# Engineering a nanobody against a bacterial DUF503 protein

The target was a bacterial DUF503 domain-containing protein.

Target sequence: MMVAVCQIELYIPGCTSLKEKRFALKSVKTRIRNKFNVSVSEIDKNDKWQRATLGIAFICNDRKIIDSAFTQILTLIEGDVRLEVIDHIVDIY

Starting nanobody, numbered sequentially along the chain: QLQLVESGGGLVQAGGSMRLSCAASRNIDDYLVGWHRQAPGKQRELVAKIRDDKTNYADSVKGRFTISRDNTKNTVYLQMNSLKVEDTAVYYCAAQPDKGNYDYWGQGTQVTVSS

All structures and effects on binding described here were computed rather than measured.

## 1. A58V + D103L

In the starting nanobody, the first parent, A58 of CDR2 grazed target V81, while D103 of CDR3 hydrogen-bonded to the backbone of target G14. Once A58V + D103L was in the sequence, predicted affinity was far lower. No reliable binding pose emerged, and the variant was dropped. Leucine cannot make the aspartate's hydrogen bond, a plausible cause, although A58V may have contributed.

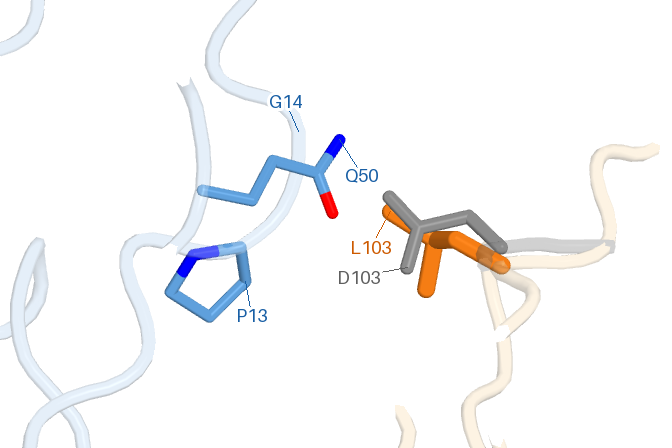
D103L laid onto the parent's pose, with the old side chain gray, the new one orange, and target P13, G14 and Q50 blue. Only one of the repeated predictions is pictured each time, with dashes for its possible hydrogen bonds; a bond that most other predictions lack is treated as absent in the text.

## 2. G100W + N101V

In CDR3, G100 had no persistent target contact, and N101 brushed target Q50 and R51. Comparing G100W + N101V with the parent gave the parent a large advantage in predicted binding. The variant could not be placed with confidence. Bulkier, more hydrophobic residues may have distorted the loop, but neither swap was isolated.

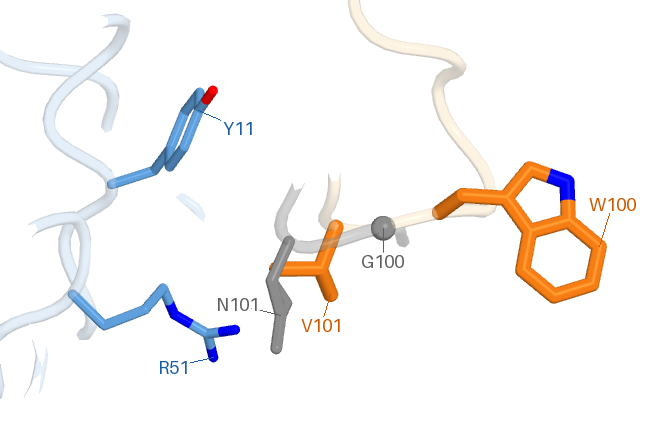
G100W + N101V near target Y11 and R51.

## 3. Q96T

Q96, early in CDR3, made only glancing contact with target Y11 and Q50. In the Q96T variant, modelled binding was greatly diminished. No dependable pose remained, so the parent stood. Threonine is shorter and branches close to the backbone, so it may have lacked reach or altered the loop's shape.

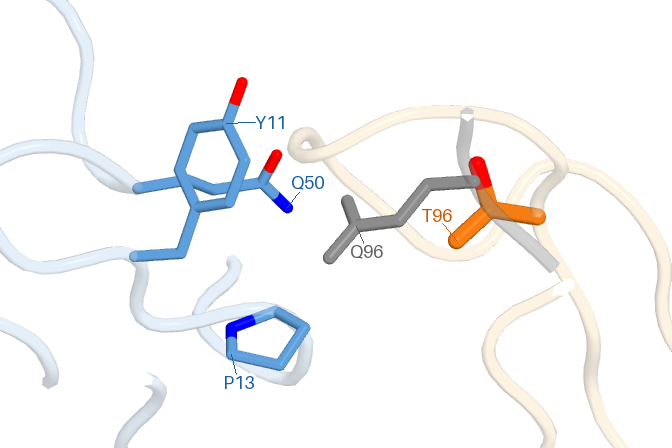
Q96T beside target Y11, P13 and Q50.

## 4. D98L + D103N

Next came D98L + D103N in CDR3, where D98 had no regular target partner and D103 bonded to the backbone of target G14. The pair badly hurt predicted binding. The pose became uncertain, and the pair was discarded. Both swaps removed a negative charge, and this variant alone could not show which mattered.

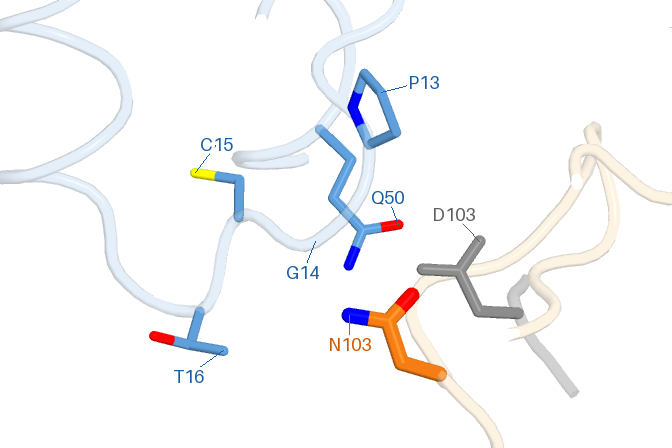
D103N with target P13, G14, C15, T16 and Q50.

## 5. G100D + Y102T

The swaps G100D + Y102T were made at CDR3 positions lacking any lasting contact with the target. The outcome for computed binding was essentially no change. Neither new residue engaged the target, which probably explained the tolerance, although binder D103 gained a hydrogen bond to target Q50. The parent was retained.

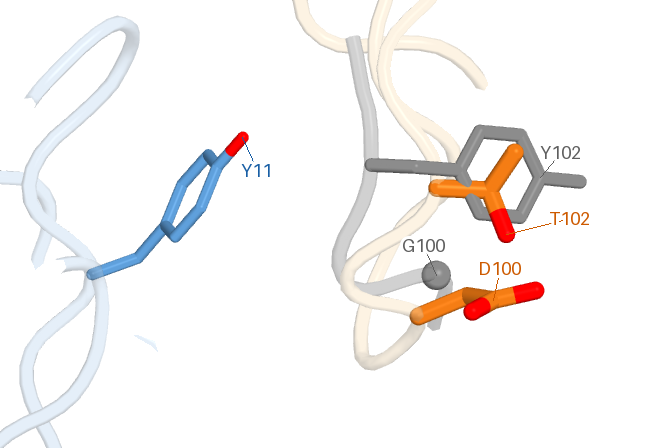
G100D + Y102T with target Y11.

## 6. D98L

Binder D98, which had no stable hold on the target, was now swapped alone. With D98L in the sequence, predicted affinity was higher, and the variant became the parent.

The backbone of L98 hydrogen-bonded to target R51. Elsewhere, the binder's own R51 gained a bond to the backbone of target V85, and binder D103 traded target G14 for Q50. Because the new bond at 98 used the main chain, leucine probably helped by repositioning the loop. The result also implicated D103N in the loss seen in variant 4.

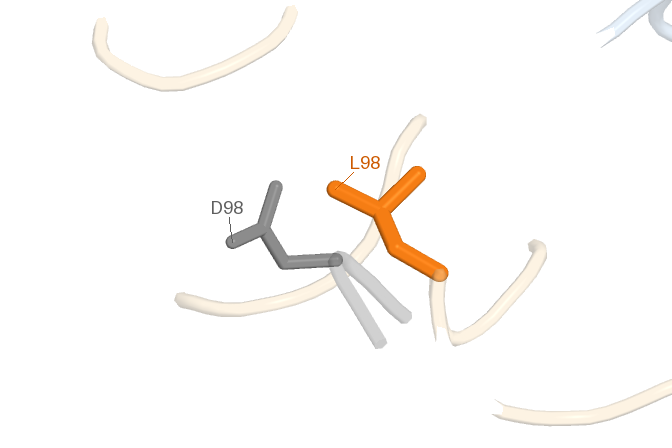
D98L, with no target residue close enough to be drawn.

## 7. K54N

In the new parent, K54 of CDR2 formed salt bridges with target E78 and E84. Between K54N and the parent, predicted binding strongly favored the parent. The variant had no trustworthy pose. A short, neutral amide presumably could not replace a long, positive side chain against this acidic patch.

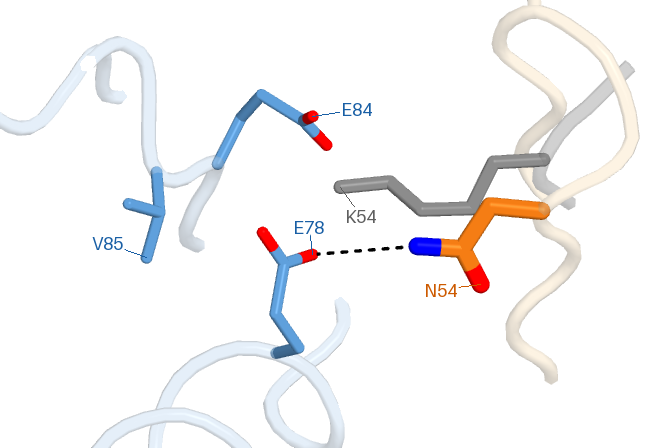
K54N near target E78, E84 and V85.

## 8. N56A + N101D

Binder N56 hydrogen-bonded to the backbone of target E78 and rested against V81, while binder N101 lay against target K48. In the N56A + N101D variant, computed binding was roughly preserved. A56 kept the V81 contact without the hydrogen bond, and D101 added a salt bridge to K48. The loss and gain may have cancelled, or both may have been minor. Neither swap was kept.

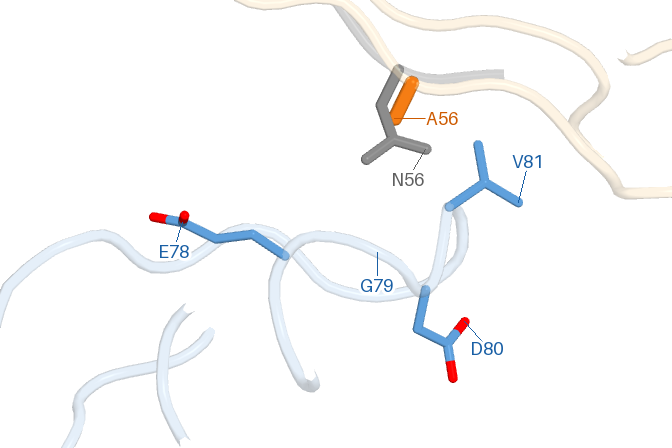
N56A beside target E78, G79, D80 and V81.

## 9. Q96T

Q96T came up again, now in a parent whose Q96 both leaned on target Y11 and hydrogen-bonded to it. The swap severely hurt predicted binding and was rejected. As before, no convincing pose was found. The same result in both backgrounds suggested that this position needed a side chain long enough to reach Y11.

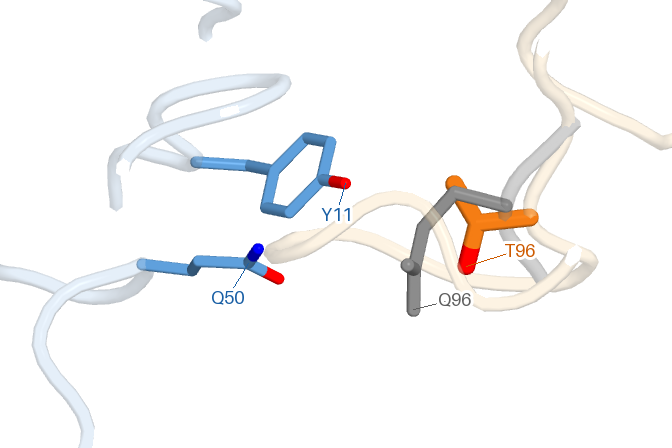
Q96T laid onto the parent's pose, with target Y11 and Q50.

## 10. L32F + Y57L

L32F + Y57L changed a CDR1 leucine nestled against target Y11, P13 and E84, and a CDR2 tyrosine that skimmed target V81. The outcome for modelled binding was a steep decline. The variant's placement was unreliable, and the parent stayed. A rigid phenyl ring may have crowded the space that suited leucine, though losing Y57 could also have mattered.

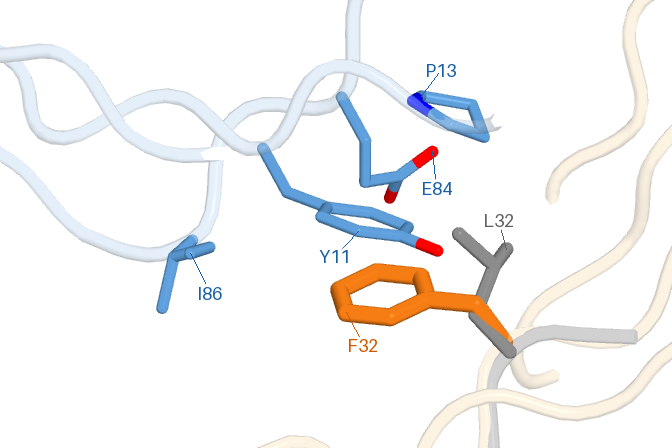
L32F among target Y11, P13, E84 and I86.

## 11. K49D + N101D

K49 of CDR2 hydrogen-bonded to the backbones of target V81 and L83, lay against V81 and formed a salt bridge with E84. Binder N101 touched target K48. Once K49D + N101D was introduced, expected affinity was far lower. The variant had no credible pose and was dropped. Since N101D had been tolerated in variant 8, K49D was the likelier cause: aspartate cannot donate lysine's hydrogen bonds and would repel target E84.

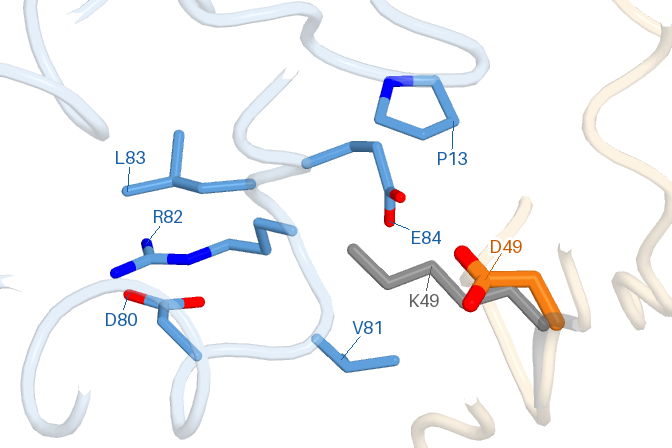
K49D laid onto the parent's pose, with target P13 and D80 through E84.

## 12. R51Y + K54R

Binder R51 formed a salt bridge with target E84 and bonded to the V85 backbone, while binder K54 paired with target E78 and E84. Set against R51Y + K54R, the parent held a wide advantage in computed binding. No pose could be assigned confidently. K54R conserved its charge, so suspicion fell mainly on R51Y, although the bulkier arginine at 54 might also have fitted poorly.

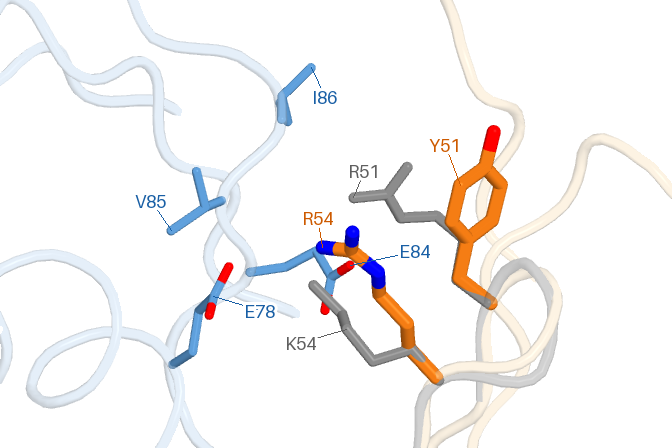
R51Y + K54R laid onto the parent's pose, near target E78, E84, V85 and I86.

## 13. Q96Y + K99R

Binder Q96 touched and hydrogen-bonded to target Y11, whereas binder K99 had no consistent partner. In the Q96Y + K99R variant, predicted binding was enhanced, and both swaps were carried forward.

Y96 lay across target Y11, P13 and G14, while R99 sat near the like charge of target R51. Binder N56 gained a bond to the backbone of target V81, and binder L32 lost contact with target Y11. The ring's broad contact seemed the likelier benefit, since aromatics fit well against tyrosine and proline, but the swaps were not separated.

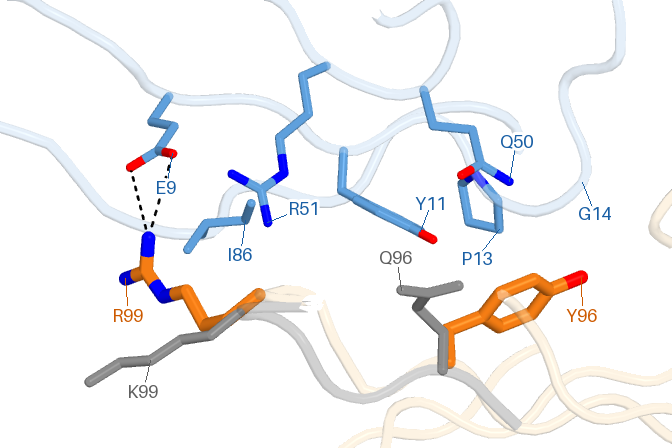
Q96Y + K99R with target residues including Y11, P13, G14 and R51.

## 14. L98H

L98H concerned a binder leucine that by now rested on target Y11, besides bonding through its backbone to target R51. The swap greatly hurt modelled binding and was not kept. H98 made neither contact and only grazed target I86. Binder Y96 also left target G14, although binder L32 regained target Y11. With leucine outperforming both aspartate and histidine, a nonpolar side chain appeared to seat this loop better.

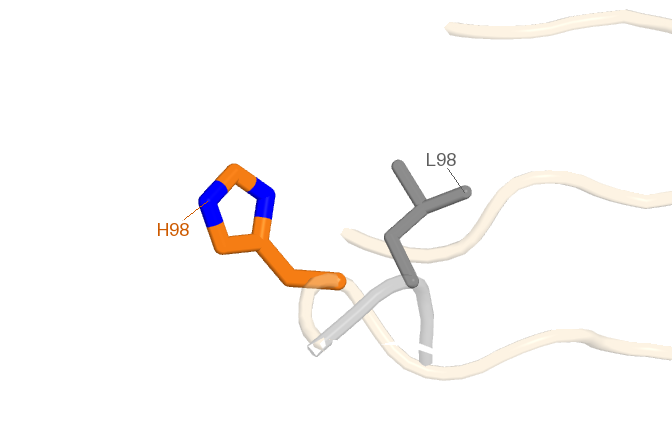
L98H with the parent laid onto the new pose and no target residue near enough to be drawn.

## 15. G100T + D103E

G100T + D103E changed a CDR3 glycine with no settled contact and an aspartate that hydrogen-bonded to target Y11 and Q50. The outcome for predicted binding was an improvement, giving a new parent.

The T100 backbone bonded to target R51, and E103 bonded to target Y11 and the G14 backbone. Binder N101 exchanged its hydrogen bond to target K48 for bonds to Q50 and R51, while binder Y96 lost contact with target G14. Glutamate's extra reach and threonine's restraint of the backbone could each have helped.

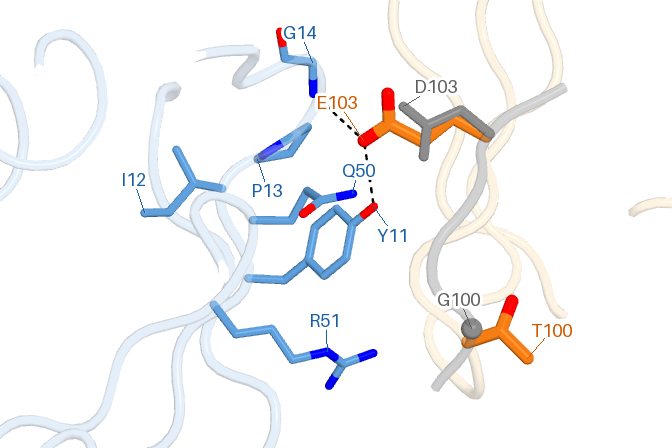
G100T + D103E with target Y11 through G14, Q50 and R51.

## 16. Y96F + T100V

Binder Y96 lay against target Y11 and P13, and binder T100 made a backbone hydrogen bond to target R51. With Y96F + T100V in place, computed affinity was lower, so the parent stood. F96 kept the ring's contacts, but V100 merely brushed R51, and binder N101 no longer rested on target Q50. These losses pointed toward T100V, although each swap removed a hydroxyl and either could have been costly.

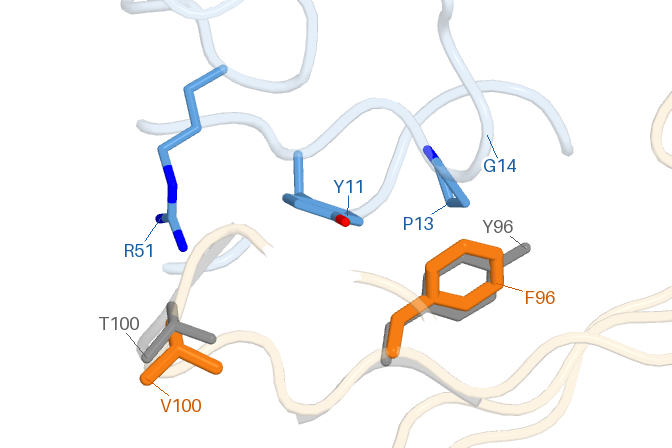
Y96F + T100V near target Y11, P13, G14 and R51.

## 17. N101D

Binder N101 touched and hydrogen-bonded to both target Q50 and R51. N101D against the parent was effectively a tie in predicted binding, and the parent was kept. D101 retained the Q50 contacts and formed a salt bridge with target R51. Binder L98 also reached target I86, and binder E103 bonded to target Q50. The contacts did not explain the tie; perhaps the cost of stripping water from the new charge offset them.

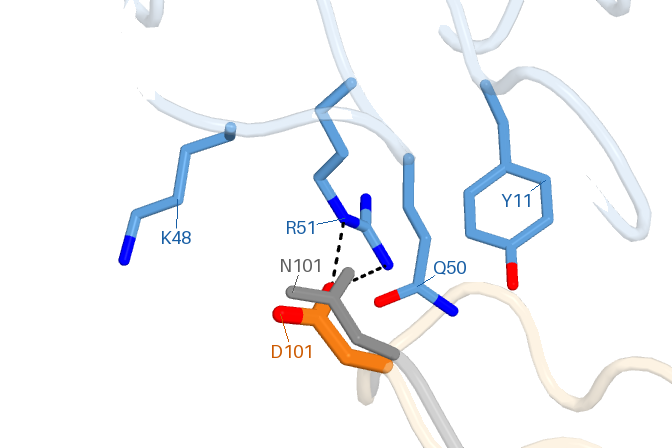
N101D with target Y11, K48, Q50 and R51.

## The resulting design

The best design was variant 15, carrying Q96Y + D98L + K99R + G100T + D103E, all in CDR3. Its predicted binding was far better than the starting nanobody's, and its interface was modelled with confidence.

Final sequence: QLQLVESGGGLVQAGGSMRLSCAASRNIDDYLVGWHRQAPGKQRELVAKIRDDKTNYADSVKGRFTISRDNTKNTVYLQMNSLKVEDTAVYYCAAYPLRTNYEYWGQGTQVTVSS

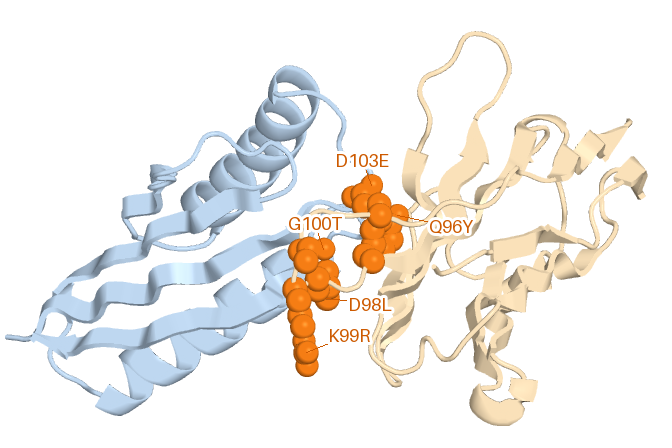
The final complex, with the target pale blue, the binder pale orange and side chains that differ from the start as orange spheres.

## What the predictions favored

Against the target's acidic E84 and the exposed backbone of V81, L83 and V85, the predictions favored long, positive hydrogen-bond donors, supplied by binder K49 and R51. Binder K54 also mattered when tested, although it was not among the final contacts.

Around target Y11 and P13, they favored nonpolar and aromatic surfaces: binder leucines at 32 and 98, and tyrosine at 96. An acidic residue suited binder position 103, where glutamate reached target Y11 and G14. Binder T100 and N101 engaged target R51, and position 101 accepted aspartate about equally well. Of the gains, only D98L was isolated.

The predictions argued against threonine at binder position 96, histidine at 98 and asparagine at 54. Less certainly, because the evidence came from paired swaps, they also disfavored enlarging L32, removing the positive charge at 49 or 51, neutralizing 103, and placing hydrophobic side chains at 100.